# Nanobody edits against a Geobacteraceae Hpt domain-containing protein

Target, an Hpt domain-containing protein from Geobacteraceae: MKNAEKSDRIVVQVDAEIQEAIPFFLELRKKNIAEIMTALNDKDYDQVKRLGHNIKGSGGSYGFDEVSRIGLDLETAALEQNDNAMRNLTGELEDYLARVEIVYV

Starting nanobody, numbered sequentially along the chain: QVQLQESGGGLVQPGGSLRLSCAASGFTFSLYSMRWYRQAPGEEREFVAFISIDGSYTNYADSVKGRFTISRDNGKNTLYLQMNSLKPEDTAVYFCVAIDLNFNQSWGQGTQVTVSS

Here is the predicted structure of the unmutated complex.
Amino acid sequence: MKNAEKSDRIVVQVDAEIQEAIPFFLELRKKNIAEIMTALNDKDYDQVKRLGHNIKGSGGSYGFDEVSRIGLDLETAALEQNDNAMRNLTGELEDYLARVEIVYV
Amino acid sequence: QVQLQESGGGLVQPGGSLRLSCAASGFTFSLYSMRWYRQAPGEEREFVAFISIDGSYTNYADSVKGRFTISRDNGKNTLYLQMNSLKPEDTAVYFCVAIDLNFNQSWGQGTQVTVSS
Repeated sequence: MKNAEKSDRIVVQVDAEIQEAIPFFLELRKKNIAEIMTALNDKDYDQVKRLGHNIKGSGGSYGFDEVSRIGLDLETAALEQNDNAMRNLTGELEDYLARVEIVYV
Repeated sequence: QVQLQESGGGLVQPGGSLRLSCAASGFTFSLYSMRWYRQAPGEEREFVAFISIDGSYTNYADSVKGRFTISRDNGKNTLYLQMNSLKPEDTAVYFCVAIDLNFNQSWGQGTQVTVSS
């Protein structure tokens, strides 16, 4: 049986009990993209560290472990002042947020 | 208004190469991440490649990894797809897609690529 659609979507299963919070959570992470890019352009690595820390803490409560991993890695890269790593991780978050598909269980 | 125009498609023999271009206008290109999608006759659209806003991160579908390269030139407002080692299964209409910071998508008109043995 051939599927009529090929998809690269990242499926995340989320507890239906918290469904109402998910659109707001995702909106904040999308705003984080612009905030990180602004901080990077200003070489404000302390701000990238703070944003990374907040992203790291946000994902586990909603079942978004990959978001938390990216946040941790961003915080680490900011402490090391590794500009290239921070830019690559921001791009990874862009791709993830564009591909994520939520399944409520 | 977002305008995207693909070009560079055509007929090519298996093993050949093509370079697709997507000319962008009507928006600030450097604030958008970009994707290539393709659609073969009778099939659904398929993800091909992604490039982040500043170009630092790329991702590819497994079927094209190692053969296709996505790139962007923000000075020319142009997205590219270099396609090498082309196969008959790469035959499709190829679309560029612009993704803004609110994650809204804008699609081009498409360009036909035909790989014929």

All structures and outcomes below are computed predictions, and none has been measured in an experiment.

## I99R

Computed binding goes down with I99R in CDR3. The binder's Ile99 only grazes target Ala98, and arginine grazes Glu94 as well without forming a salt bridge. Binder Ser33 gains a hydrogen bond to Glu94, but binder Ile53 loses its backbone hydrogen bond to that residue and its packing on Met37 and Glu94. The cost may therefore lie in a disturbed CDR2. The starting nanobody remains the working design.

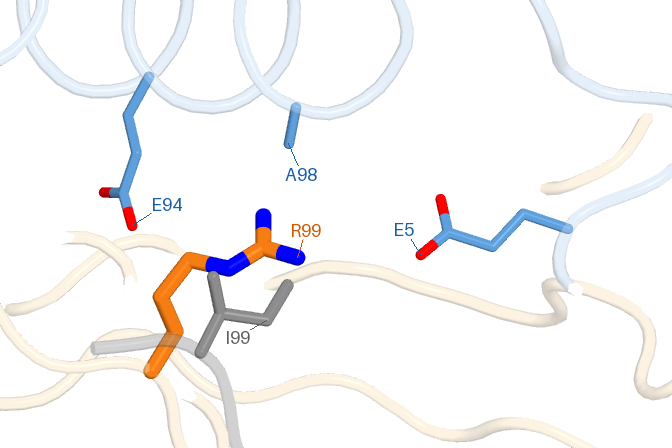
I99R beside target Glu5, Glu94 and Ala98, with the old side chain in gray, the new one in orange and target residues in blue. Throughout, dashed lines are the polar contacts of just the one model drawn; some don't hold up in repeat predictions, and the text doesn't count them.

## Y57P + F103W

Y57P in CDR2 and F103W in CDR3 together give a large predicted loss. In the working design, Tyr57 lies on target Gly91, Glu92 and Asp95, and Phe103 on target Lys30, Glu94, Leu97 and Ala98. The mutant cannot be placed reliably on the target. Proline removes an aromatic ring and constrains the backbone, while tryptophan needs more room, so either could be responsible. Neither is kept.

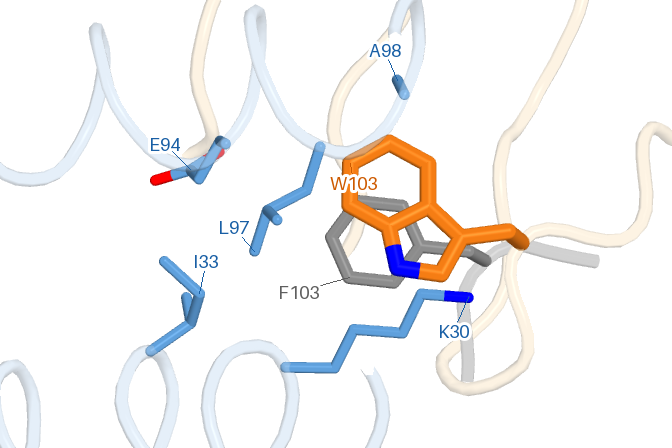
F103W, superimposed on the earlier pose, with target Lys30, Ile33, Glu94, Leu97 and Ala98.

## D54Y

D54Y in CDR2 leaves computed binding essentially unchanged. The binder's Asp54 forms a salt bridge with target Arg87, whereas tyrosine packs against Met37, Leu40 and Arg87. Nearby, binder Ser56 loses its hold on Arg87 and Asn88. The added packing appears to offset the lost interactions and no more, and Asp54 stays.

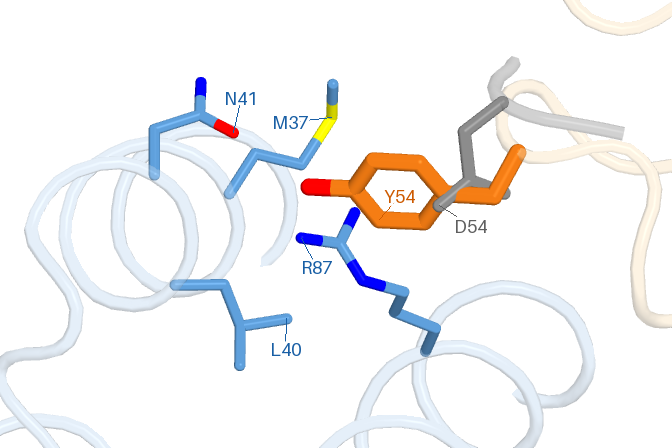
D54Y with target Met37, Leu40, Asn41 and Arg87.

## S56F

The S56F mutant, also in CDR2, is predicted to bind more tightly. Serine packs on target Arg87 and hydrogen-bonds to its backbone. Phenylalanine gives up that bond but covers both Asn84 and Arg87, and its own backbone still bonds to Asn88. Binder Asp54 gains packing on Arg87, while binder Ile53 slips off Met37.

Asn84 and Arg87 lie about a helical turn apart, and a broad ring covering both is plausibly worth more than a small hydroxyl. S56F enters the working design.

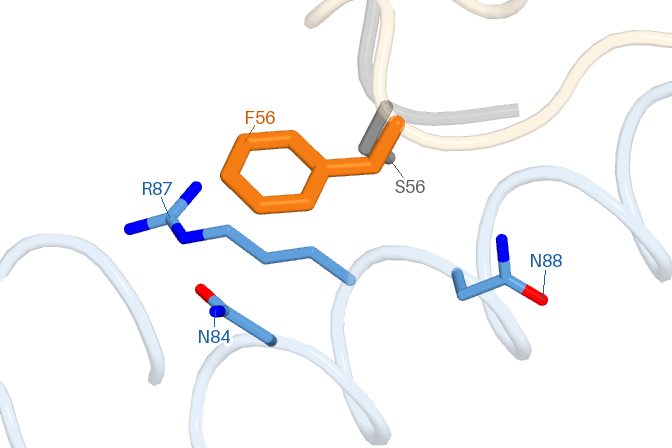
S56F with target Asn84, Arg87 and Asn88.

## F50H + F103E

With F50H in CDR2 and F103E in CDR3, computed binding goes down sharply. Binder Phe50 packs on target Glu94 and Asp95; histidine keeps the Asp95 contact and hydrogen-bonds to Glu94 instead. Glu103 forms a salt bridge with target Lys30 and still touches Leu97 and Ala98, but no longer Glu94. The hydrogen bonds from binder Ile53 to Glu94 and from binder Asn59 to Asp95 also disappear.

The new polar contacts seem a poor exchange for two nonpolar rings, and the glutamate brings charge next to a hydrophobic patch. The share of each edit is unknown, and both are dropped.

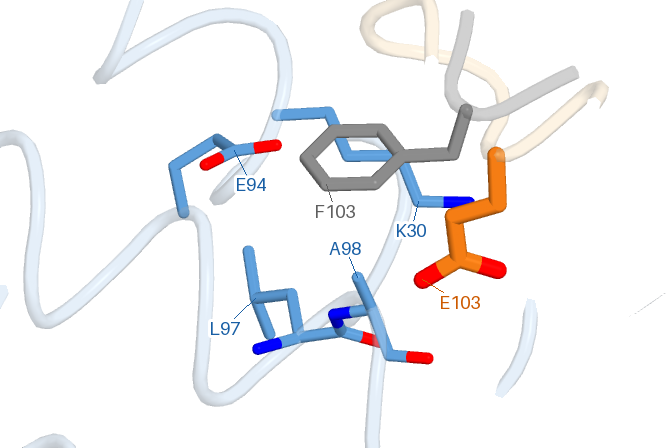
F103E with target Lys30, Glu94, Leu97 and Ala98.

## F50S + F56H

A large predicted loss follows the CDR2 pair F50S + F56H. Ser50 hydrogen-bonds to target Asp95 but lacks the ring's packing on Glu94 and Asp95. His56 meets the same target residues as phenylalanine: Asn84, Arg87 and Asn88. Elsewhere in the binder, Ser52 leaves Gly91, Asp54 stops packing on Arg87, and Tyr57 loses a hydrogen bond that it makes to Asp95 in the working design.

A gap at position 50 could loosen the loop, although the more polar ring at 56 may also contribute. Both phenylalanines stay.

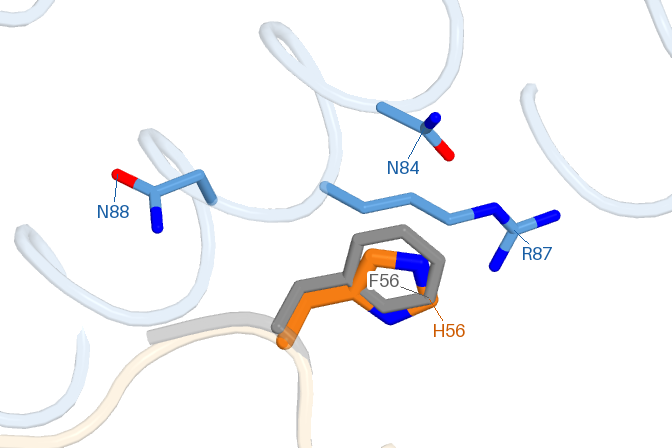
F56H with target Asn84, Arg87 and Asn88.

## F50K + F56Q

F50K + F56Q is predicted to bind far more weakly, and no dependable arrangement of the complex emerges. The edits replace the rings on target Glu94 and Asp95 and on Asn84 and Arg87 with flexible, polar side chains. Lysine might seem suited to the acidic pair, but any attraction fails to rescue this combination. The working design is unchanged.

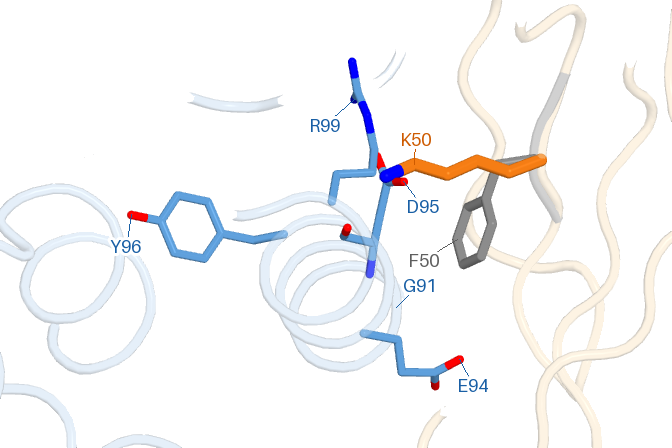
F50K, overlaid on the earlier pose, with target Gly91, Glu94, Asp95, Tyr96 and Arg99.

## I53V

Shortening a CDR2 side chain through I53V brings a predicted loss. Binder Ile53 packs on target Glu94 and hydrogen-bonds to it through the backbone; valine does neither and touches Met37 instead. Binder Ser33 picks up a bond to Glu94, and binder Ser52 leaves Gly91.

As with I99R, the Ser33 bond does not seem to compensate for separating position 53 from Glu94. Isoleucine, one carbon larger, may seat the loop better, and it is retained.

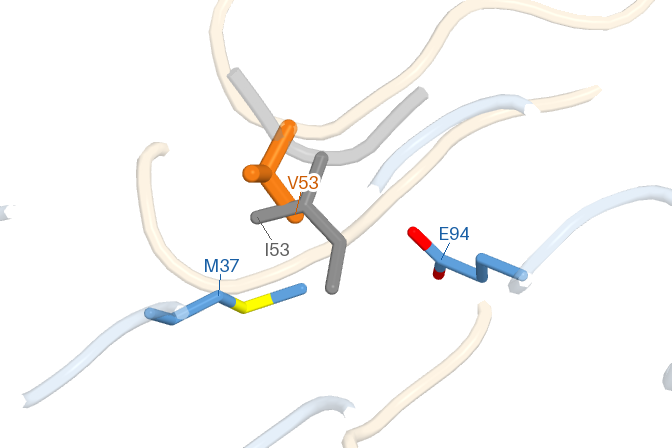
I53V with target Met37 and Glu94.

## S33R + F103L

Computed binding goes down steeply for S33R in CDR1 combined with F103L in CDR3. Binder Ser33 makes only marginal contact with target Glu94, while Phe103 spans Lys30, Glu94, Leu97 and Ala98. Arginine could crowd the interface and leucine could underfill the site of the ring, but the mutant's position is too uncertain to test either idea. Neither edit is carried forward.

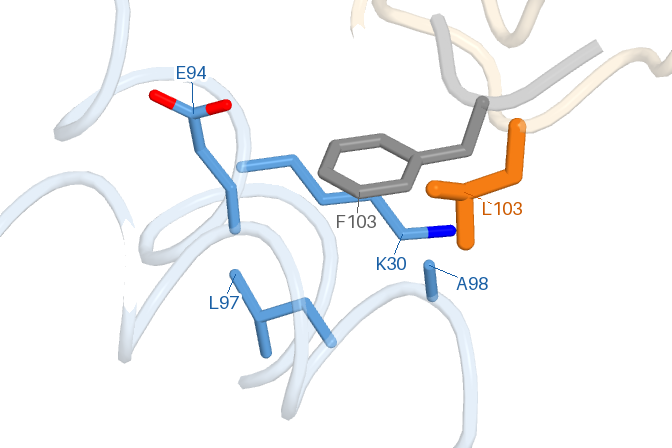
F103L, superimposed on the earlier pose, with target Lys30, Glu94, Leu97 and Ala98.

## D54Y on the S56F background

Made alongside Phe56, D54Y is predicted to bind more weakly than the working design. Here binder Asp54 packs on target Met37 and Arg87 in addition to forming its salt bridge. Tyrosine gives up the bridge, extends the packing to Leu40, and hydrogen-bonds to Asn41, Arg87 and the Met37 backbone. Binder Ile53 also regains Met37.

These richer contacts do not explain the loss. The same edit was neutral alongside Ser56, so its effect appears to depend on its neighbors. Tyrosine is set aside.

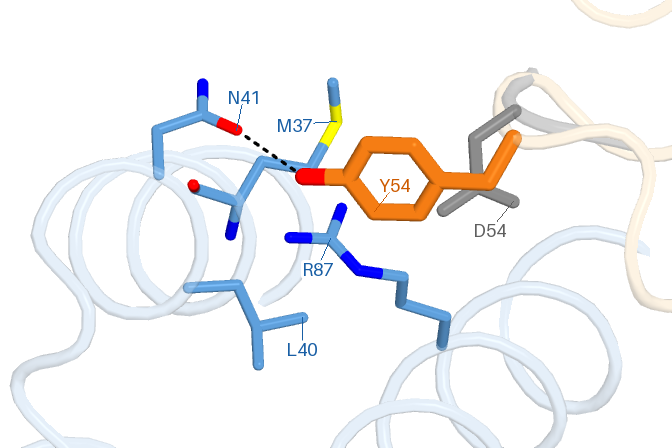
D54Y with target Met37, Leu40, Asn41 and Arg87.

## Y57Q

Y57Q in CDR2 produces a large predicted loss. Binder Tyr57 lies across target Asn88, Gly91, Glu92 and Asp95 and hydrogen-bonds to Asp95. Glutamine keeps the rest of this footprint but loses Asp95 entirely. Binder Phe50 and Phe103 also come off Glu94, and binder Ser52 off Gly91.

Glycine leaves a flat spot on a helix that can suit an aromatic ring, and the spread of lost contacts suggests that Tyr57 helps position the wider interface. It stays in place.

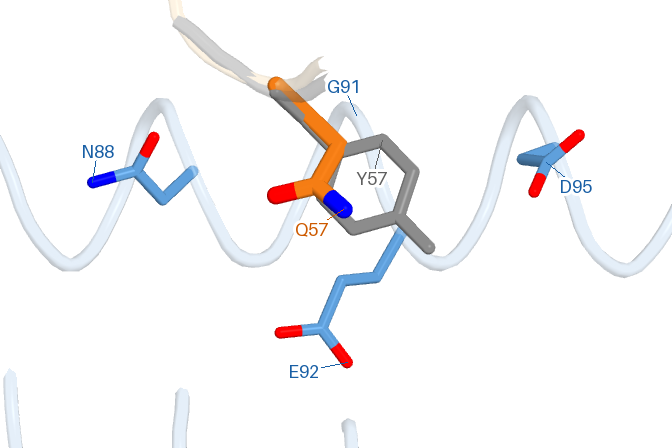
Y57Q with target Asn88, Gly91, Glu92 and Asp95.

## Y57N

Computed binding goes down with Y57N. The shorter amide hydrogen-bonds to target Asn88, including its backbone, and packs on Asn88 and Gly91, but reaches neither Glu92 nor Asp95. Among the binder's other residues, Ser52 leaves Gly91, Asp54 leaves Met37, and Phe56 loses its backbone bond to Asn88.

The new bonds may explain why the loss is smaller than with glutamine. Neither amide reproduces the reach of tyrosine, which is kept.

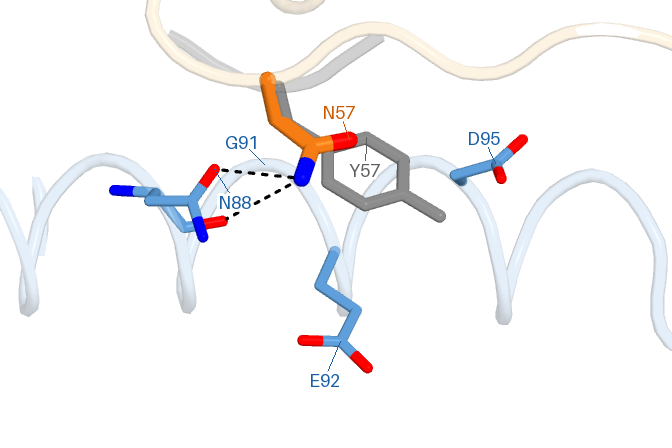
Y57N with target Asn88, Gly91, Glu92 and Asp95.

## S33T + F56L

The mutant carrying S33T in CDR1 and F56L in CDR2 is predicted to bind much more weakly. Threonine adds a branch at a site that only brushes target Glu94, and leucine replaces the flat ring on Asn84 and Arg87. Both edits look conservative, yet the model finds no convincing placement, so the loss cannot be traced to either one. Both are discarded.

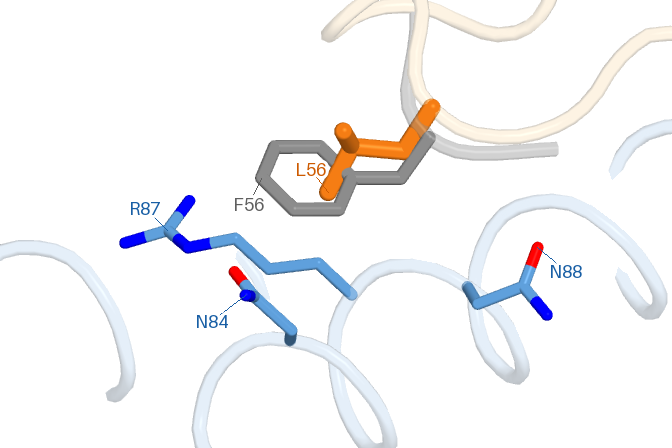
F56L, overlaid on the earlier pose, with target Asn84, Arg87 and Asn88.

## Y57I

Y57I causes a large predicted loss, leaving the nanobody without a well-defined position on the target. Isoleucine is hydrophobic, but it has neither a flat face for target Gly91 nor a hydroxyl for Asp95. Together with the two amides, this suggests that the site needs tyrosine's combination of shape, length and hydrogen bonding. Tyr57 remains.

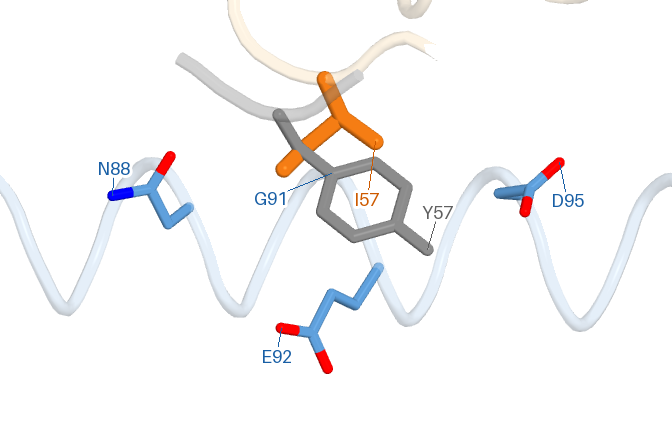
Y57I, superimposed on the earlier pose, with target Asn88, Gly91, Glu92 and Asp95.

## R35K + D54L

Computed binding goes up with R35K in CDR1 and D54L in CDR2. Binder Arg35 forms a salt bridge with target Asp95, but also presses against the like-charged target Arg99. Lysine gives up both interactions and merely grazes Ala98. Leu54 packs on target Arg87 without aspartate's salt bridge or its contact with Met37, which binder Ile53 now takes up.

Relief of the charge repulsion may help, as may a nonpolar side chain against the aliphatic part of Arg87. Neither edit is tested alone, so the predicted gain belongs to the pair. Both join the working design.

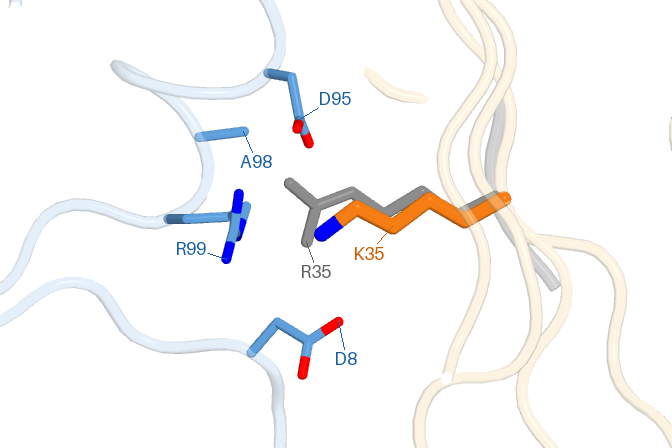
R35K with target Asp8, Asp95, Ala98 and Arg99.

## I53M + F56G

For the CDR2 pair I53M + F56G, computed binding goes down a long way. Met53 keeps isoleucine's packing on target Met37 and Glu94 and its backbone bond to Glu94. Gly56 keeps the backbone bond to Asn88 but loses all the ring's packing on Asn84, Arg87 and Asn88. The contacts point toward the missing ring and perhaps a more flexible loop, though an effect of methionine cannot be excluded. Neither edit is adopted.

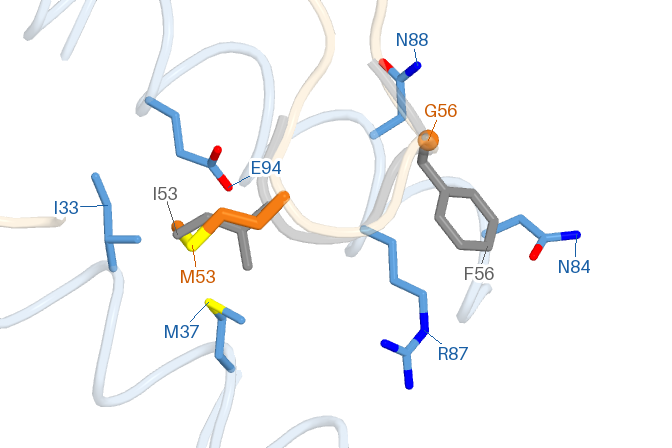
I53M + F56G with target Ile33, Met37, Asn84, Arg87, Asn88 and Glu94.

## The final design

The best design overall is R35K + D54L + S56F. It is predicted to bind more tightly than the starting nanobody, and its interface is modelled with confidence.

Final sequence: QVQLQESGGGLVQPGGSLRLSCAASGFTFSLYSMKWYRQAPGEEREFVAFISILGFYTNYADSVKGRFTISRDNGKNTLYLQMNSLKPEDTAVYFCVAIDLNFNQSWGQGTQVTVSS

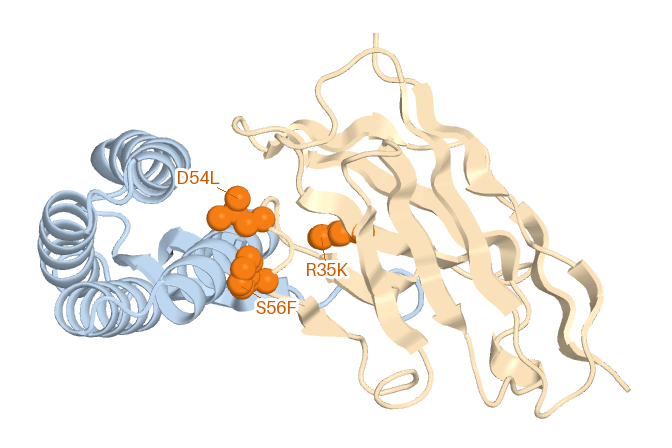
The whole final complex, with the target in pale blue, the binder in pale orange and the side chains that differ from the start as orange spheres.

## What the predictions favor against this target

The predictions favor a binder that lays aromatic side chains along the target helix from Asn84 to Ala98, mainly from CDR2. Single edits support phenylalanine at binder position 56, over Asn84 and Arg87; tyrosine at 57, across Gly91 and bonded to Asp95; and isoleucine rather than valine at 53, between Met37 and Glu94. Phe50, on Glu94 and Asp95, and Phe103, on the patch formed by Lys30, Ile33, Glu94, Leu97 and Ala98, also look worth keeping, although they are only ever changed alongside another residue. Binder Asn59 supplies a further hydrogen bond to Asp95.

Salt bridges seem less important than this packing. Lys35 with Leu54 is favored over the original arginine and aspartate, despite giving up bridges to Asp95 and Arg87.

The models argue against replacing the interface rings with small or polar residues, pulling binder Ile53 away from Glu94, and putting arginine at binder position 99. Crowding target Arg99 with positive charge may also be best avoided. Extra hydrogen bonds alone do not ensure a predicted gain, as tyrosine at position 54 shows.